Target, the TIGR04076 family protein from Bacteria (possibly one domain of it): MAKDPGIGYRVMATIIGAKGTCSAGHEVGESFEISCHNSGGLCGFFYHDIFPSLSTFQFGGSLPWWEGDTISLQCPDSDNLVTLKLERSERK
Starting binder, a nanobody: QVQLVETGGGLVQAGGSLRLSCATSGFTISGSVLGWYRQAPGKERELVASITSDGNTYYADSVKGRFTISRDNAKNTISLEMNSLKPDDTAVYYCNIDDPGYYGRSNWGQGTQVTVSS
Every structure here, and every verdict on binding, is computed rather than measured: each is a prediction that rests on how favorable the modeled interface looks.

The first mutant carries two edits, V33R in CDR1 and S106Y in CDR3, counting residues sequentially along the nanobody chain. It is less likely to bind, by the model, so the parent sequence stays as it is. In the parent, V33 rests against I16 and T83 of the target, while S106 hydrogen-bonds to T70 and K85 and also touches I71. The mutant's pose is too uncertain to show what replaces these contacts. One plausible reason is that arginine brings a charge to a spot where valine met the greasy side chain of I16, but the two edits came together and neither can be singled out.

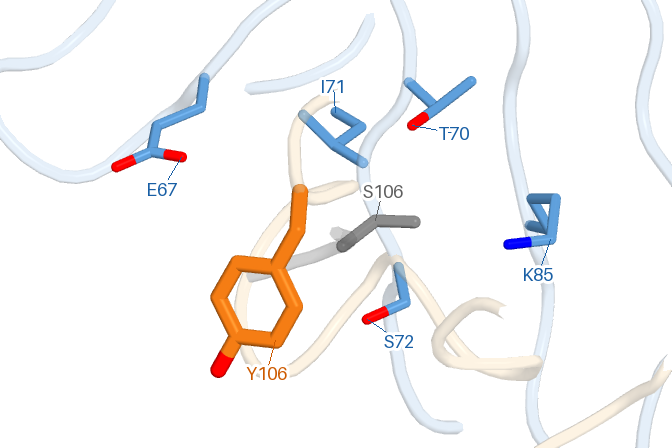
S106Y laid onto the parent's pose, near target residues T70, I71, S72 and K85, with the old side chain gray, the new one orange and the target's residues blue. Throughout, dashed lines are the polar contacts of just the one model drawn; the text follows the consensus of the predictions, so the two can differ.

The next mutant has a single edit, G104Y, in CDR3. By the model, it too is less likely to bind than the parent sequence, which is kept. G104 has no side chain to offer; its contribution is a hydrogen bond between its own backbone and the backbone of the target's S72. With tyrosine there, the model gives no trustworthy placement, so the fate of that bond is unknown. Tyrosine is large and aromatic, and its bulk may be hard to fit where glycine sat so close to the target.

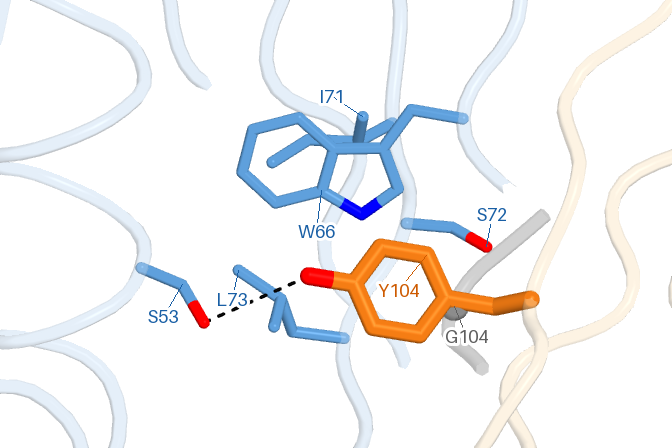
G104Y beside target residues S53, W66, I71, S72 and L73.

V33T returns to CDR1, this time as the only edit. The mutant is expected to be a weaker binder, and the parent sequence is unchanged. Threonine is close to valine in size but carries a hydroxyl group. Since V33 sits against I16 and T83, the likeliest cost is polarity: a hydroxyl gains little beside the isoleucine. The new pose is not clear enough to confirm this, but the comparison is useful because size hardly changes.

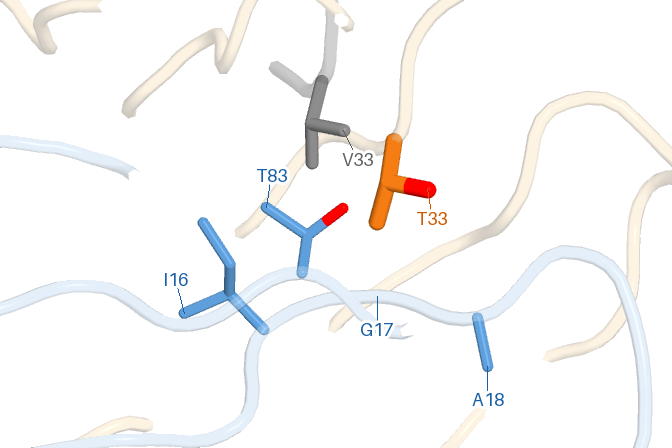
V33T facing target residues I16, G17, A18 and T83.

Two edits come next: D54E in CDR2 and N107R in CDR3. This mutant is more likely to bind, by the model, and becomes the new parent sequence. D54 had only a marginal contact with the target's K19, whereas the longer E54 lies firmly against it. N107 made a hydrogen bond to the target's E67; R107 forms a salt bridge with that residue instead. The neighboring R105 also gains a hydrogen bond from its side chain to the backbone of W65. Both edits place a charge near its opposite on the target, which probably helps, though the shares of the two cannot be separated.

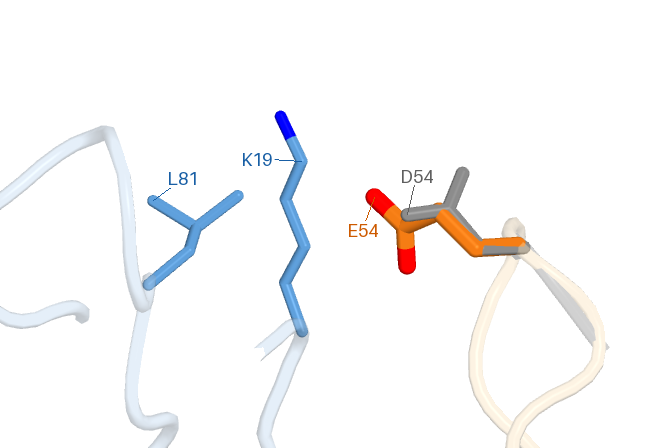
D54E next to target residues K19 and L81.

On this new parent, V33K is tried alone. The mutant is much less likely to bind, by the model, and is set aside. Valine's contacts with I16 and T83 are again what is at stake, and again the replacement has no dependable pose. Lysine is long and positively charged, so the probable problem is a charge placed against a nonpolar neighbor. The predicted loss is larger than the one for threonine, which is polar but uncharged.

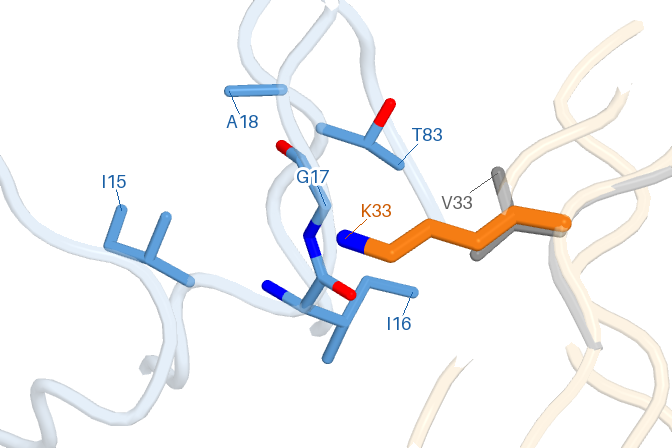
V33K laid onto the parent's pose, near target residues I15, I16, G17, A18 and T83.

The following mutant pairs V33F in CDR1 with S106D in CDR3. It is expected to be a weaker binder, and the parent sequence carries on. V33 touches I16 and T83; S106 hydrogen-bonds to T70 and K85 and lies against T70 and I71. Neither new side chain can be placed with confidence. Phenylalanine is nonpolar like valine but much larger, so crowding is a possible cause. Aspartate's negative charge might have been expected to suit K85, yet any such benefit does not rescue the pair.

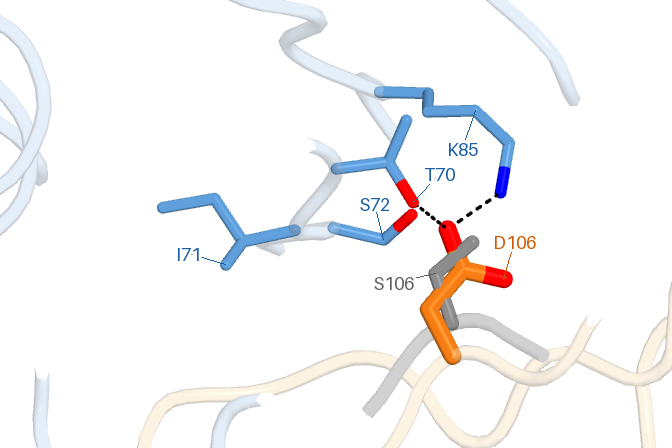
S106D near target residues T70, I71, S72 and K85.

Y103F and G104P change two adjacent residues in CDR3. The mutant is much less likely to bind, by the model, so the parent sequence remains. Y103 lies against the ring of the target's W65, and its backbone hydrogen-bonds to W65 and W66; G104 pairs backbone to backbone with S72. The mutant's own contacts cannot be read reliably. Proline is a plausible culprit, because its ring stiffens the backbone and removes a backbone N–H in a stretch that relies on backbone hydrogen bonds. Still, the loss of tyrosine's hydroxyl came along with it.

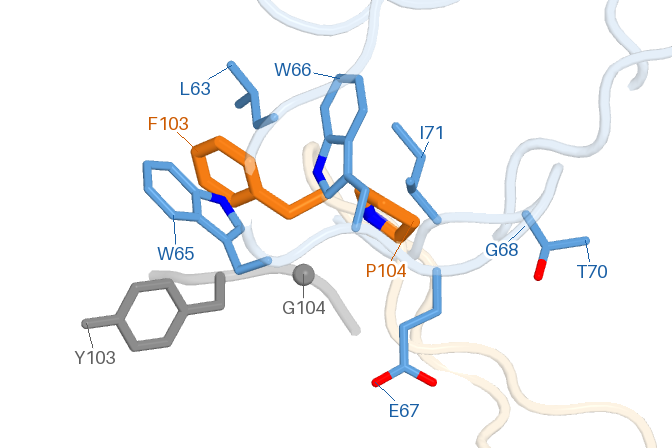
Y103F and G104P laid onto the parent's pose, near target residues W65, W66, T70 and I71.

The next pair is S50G in CDR2 and P100S in CDR3. Its predicted binding is much weaker, and the parent sequence is retained. The side chain of S50 hydrogen-bonds to the backbone of I16, and glycine has no side chain with which to do so. P100 covers a broad patch made of S72, L73, Q74 and T83, where serine is smaller and more polar. Both changes remove something the parent uses, which probably explains the result, but the uncertain pose does not show which matters more.

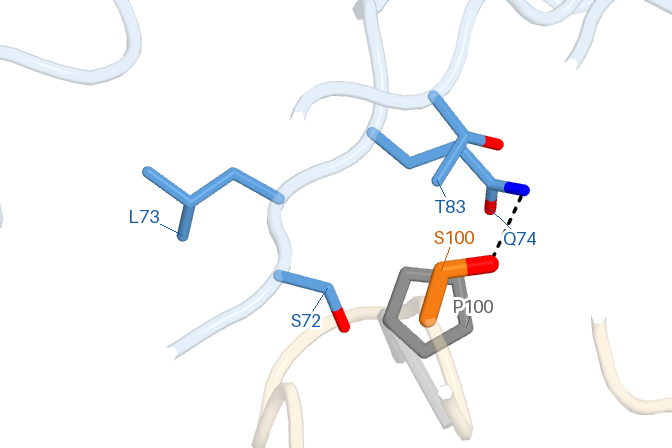
P100S beside target residues S72, L73, Q74 and T83.

D98N and R107N both fall in CDR3, and both swap a charged side chain for a neutral one. The mutant is expected to be a much weaker binder than the parent sequence, which stays. D98 forms a salt bridge with the target's K85 and also touches I16 and S72; R107 forms a salt bridge with E67. Asparagine is polar but uncharged, so it can form neither salt bridge. That is the likely reason for the drop, although the model offers no firm pose for the mutant and the two positions are not tested apart.

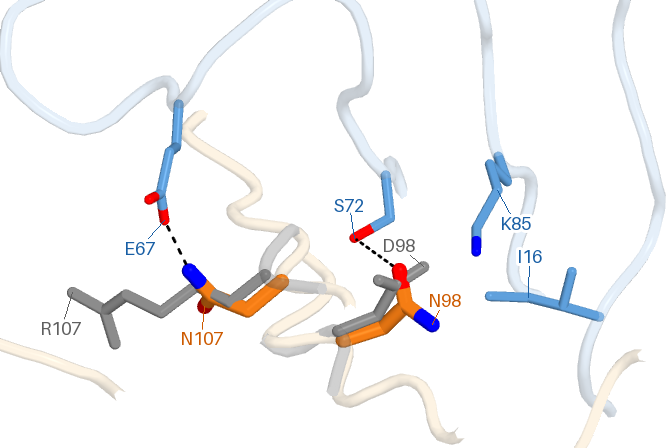
D98N and R107N near target residues I16, E67, S72 and K85.

In the next mutant, V33I in CDR1 is joined by Y58T in CDR2. It is much less likely to bind, by the model, and the parent sequence does not change. Isoleucine is only slightly larger than valine and just as nonpolar, so on its face it is a mild edit against I16 and T83. Y58 lies over V28 and G29, and threonine gives up its whole aromatic ring. That loss of surface seems the more probable cause, but with no reliable pose and no mutant separating the edits, it remains a guess.

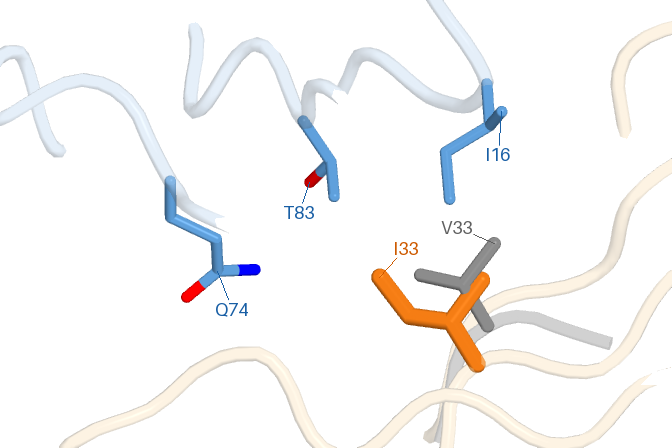
V33I facing target residues I16, Q74 and T83.

I29L in CDR1 and S50T in CDR2 are tried together. The mutant is expected to be a stronger binder and becomes the parent sequence. Residue 29 has no steady contact with the target before or after the edit. At position 50, threonine keeps serine's side-chain hydrogen bond to the backbone of I16 and also rests against I16 itself, while the nearby L47 lets go of that residue. Threonine's extra methyl group offers a simple explanation for the added contact, though a contribution from I29L cannot be excluded.

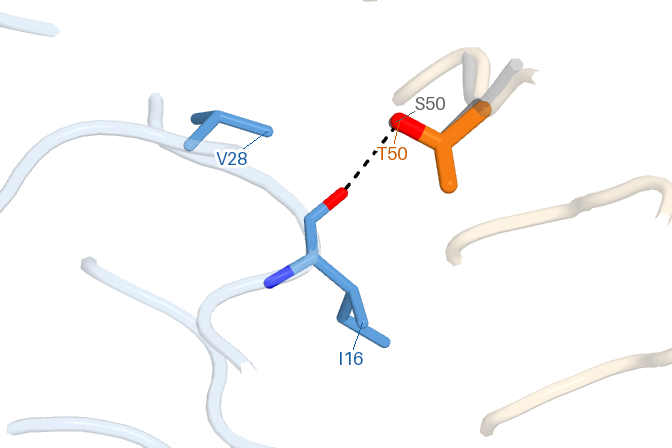
S50T next to target residues I16 and V28.

N96F and Y103V are both in CDR3. This mutant is much less likely to bind, by the model, and the parent sequence holds. N96 hydrogen-bonds to the target's K85; F96 only grazes K85 and I16. V103 still touches W65 and keeps a backbone hydrogen bond to it, but the one to W66 is gone. Elsewhere T52 leaves G17 and N56 drops its bond to the backbone of A18, while G31, L47 and D98 pick up contacts with Q74, I16 and S72. Phenylalanine cannot hydrogen-bond through its side chain, which may be part of the cost, but the gains and losses are too mixed to assign blame.

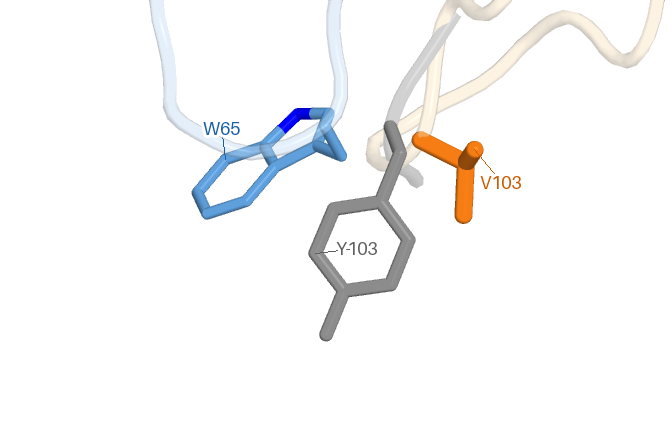
Y103V against target residue W65.

The next mutant combines E54D in CDR2, which restores the starting residue, with P100V in CDR3. It is predicted to be a weaker binder, and the parent sequence is kept. D54 falls back to a marginal contact with K19. V100 holds on to Q74 but no longer reaches S72, L73 or T83, although the neighboring D99 gains a backbone hydrogen bond to S72. Valine is nonpolar, as proline is, so greasiness alone does not seem to be enough at position 100. The shorter acid at 54 may also contribute.

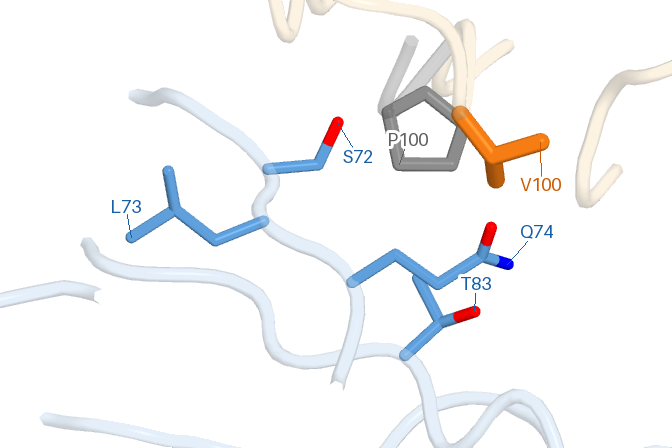
P100V beside target residues S72, L73, Q74 and T83.

T50N in CDR2 comes with S106R in CDR3. The mutant is much less likely to bind, by the model, and the parent sequence is unaltered. T50 both hydrogen-bonds to the backbone of I16 and touches its side chain; S106 bonds to K85 and lies against T70 and I71. No confident arrangement emerges for either replacement. The most evident mismatch is arginine's positive charge close to the target's K85, which is positive as well, though T50N may also do harm.

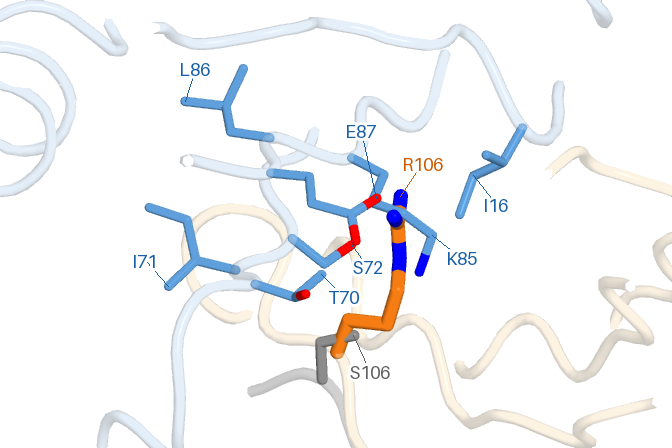
S106R laid onto the parent's pose, near target residues T70, I71, S72 and K85.

G104Y is tried again, now alongside R107E, also in CDR3. This mutant is expected to be a much weaker binder, so the parent sequence is retained. Here the contacts can be read. Y104 only skims S53, W66, I71 and S72, and the backbone bond to S72 is no longer seen. E107 puts a negative charge near the target's E67, where R107 had a salt bridge, and repulsion there is a likely part of the loss. P100 also comes away from T83, and R105 loses its hydrogen bond to the backbone of W65.

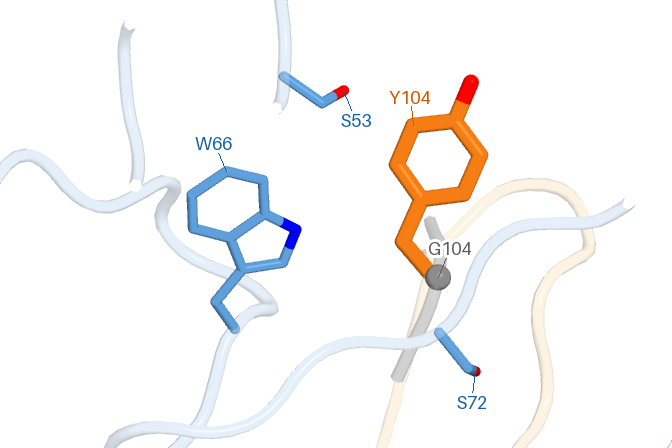
G104Y near target residues S53, W66 and S72.

E54T stands alone in CDR2. The mutant is less likely to bind, by the model, and the parent sequence continues. E54 lies against K19, while T54 hardly reaches it, and the neighboring N56 loses its hydrogen bond to the backbone of A18. Threonine is shorter than glutamate and has no charge, either of which could weaken the link to a positive lysine. Because nothing else was changed, this result belongs to position 54.

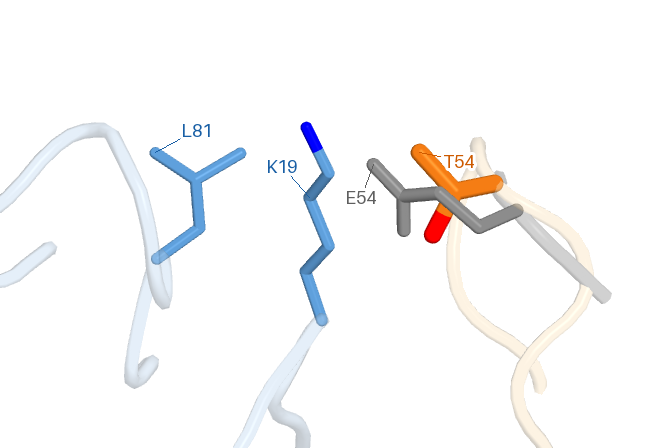
E54T next to target residues K19 and L81.

E54K and Y58F both lie in CDR2. By the model, this mutant is much less likely to bind than the parent sequence, which stays in place. F58 keeps tyrosine's contacts with V28 and G29, so the contacts show no fault there. K54, in contrast, has no steady contact with the target, and T52 loses its touch on G17. Lysine opposite K19 sets two positive charges near each other, a likely source of trouble, although removing the hydroxyl of Y58 could have an effect the contacts do not reveal.

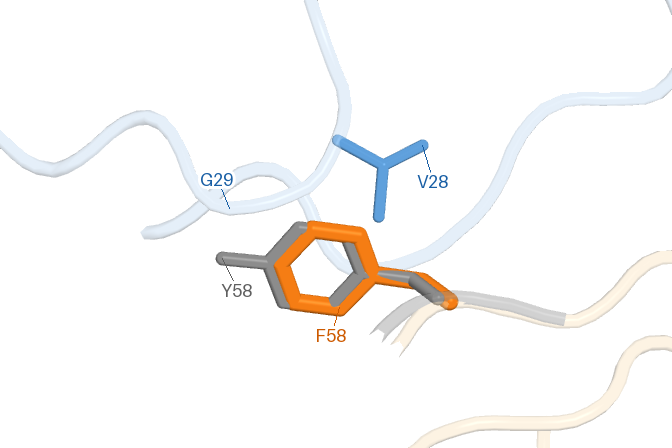
Y58F beside target residues V28 and G29.

E54N in CDR2 is paired with Y103M in CDR3. The mutant is expected to be a weaker binder, and the parent sequence is preserved. M103 retains everything listed for tyrosine: the contact with W65 and the backbone hydrogen bonds to W65 and W66. N54 merely brushes K19. The visible difference is therefore at position 54, where asparagine is shorter than glutamate and uncharged. Even so, the loss of an aromatic ring beside W65 may matter in ways a list of contacts misses.

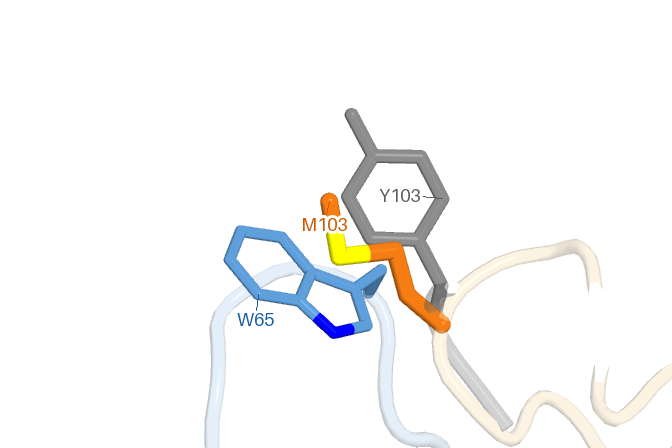
Y103M against target residue W65.

G104Q puts a different side chain at position 104 of CDR3, with no other edit. The mutant is more likely to bind, by the model, and becomes the parent sequence. Q104 keeps the backbone-to-backbone hydrogen bond with S72, and its side chain adds hydrogen bonds to S53 and W66. In exchange, the backbone of Y103 gives up its bond to W66. Glutamine is polar and less bulky than tyrosine, which probably lets it gain contacts without giving up the one glycine already had.

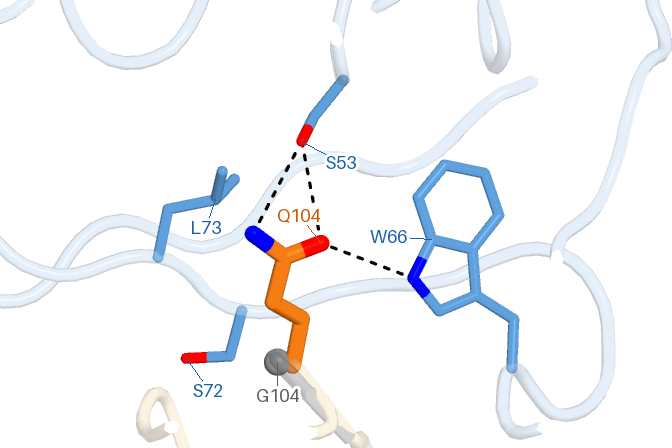
G104Q near target residues S53, W66, S72 and L73.

This last mutant is the best design overall. It differs from the start by I29L, S50T, D54E, G104Q and N107R, and is much more likely to bind than the starting nanobody, by the model, with moderate confidence in the predicted interface.

Final design: QVQLVETGGGLVQAGGSLRLSCATSGFTLSGSVLGWYRQAPGKERELVATITSEGNTYYADSVKGRFTISRDNAKNTISLEMNSLKPDDTAVYYCNIDDPGYYQRSRWGQGTQVTVSS

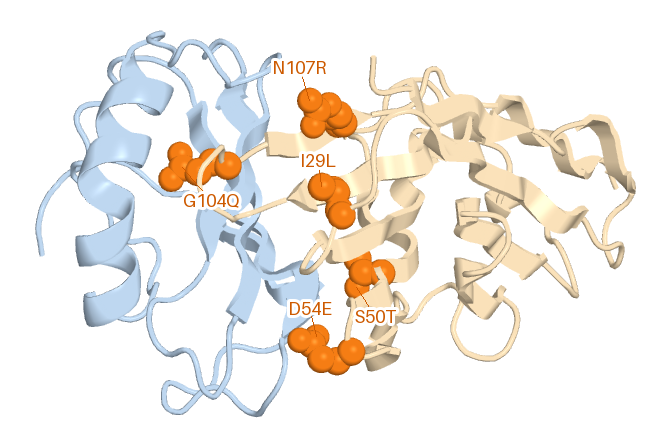
The whole final complex, with the target in pale blue, the nanobody in pale orange and the side chains that differ from the start shown as orange spheres.

What does this target want from a binder? The predictions favor a small nonpolar residue at position 33, against I16 and T83. Threonine and lysine each lower predicted binding on their own, the charged one more; arginine, phenylalanine and isoleucine also appear only in weaker mutants, but always with a second edit. At position 50, a small side chain that can hydrogen-bond to the backbone of I16 looks suitable, and threonine is the preferred choice so far. Glycine and asparagine fare badly there, each in company.

Position 54 faces the positive K19 and favors glutamate. Threonine is clearly worse by itself, and aspartate, asparagine and lysine all occur in weaker mutants. Position 107 faces the negative E67, where arginine looks best; asparagine and glutamate come with large predicted losses, though never alone. D98, bonded to K85, is probably best left acidic, on the evidence of one paired edit.

Position 104 teaches the finest distinction. It is not closed to side chains: glutamine helps, while tyrosine hurts even when it is the only edit. Proline also appears in a poor mutant, so it is sensible to protect the backbone bond to S72 there.

Other positions call for caution because their edits were never isolated. Keeping P100 over the patch from S72 to Q74, Y103 beside W65, Y58 over V28 and G29, N96 near K85 and the small S106 among T70, I71 and K85 is the safer choice, as every replacement tried at these sites came with weaker predicted binding. The framework contacts, including E44 with R10 and R45 with E87, were not varied, so their worth is untested. Overall, the predictions favor matching charge with opposite charge, keeping greasy contacts greasy, and adding polar reach only where existing backbone bonds survive.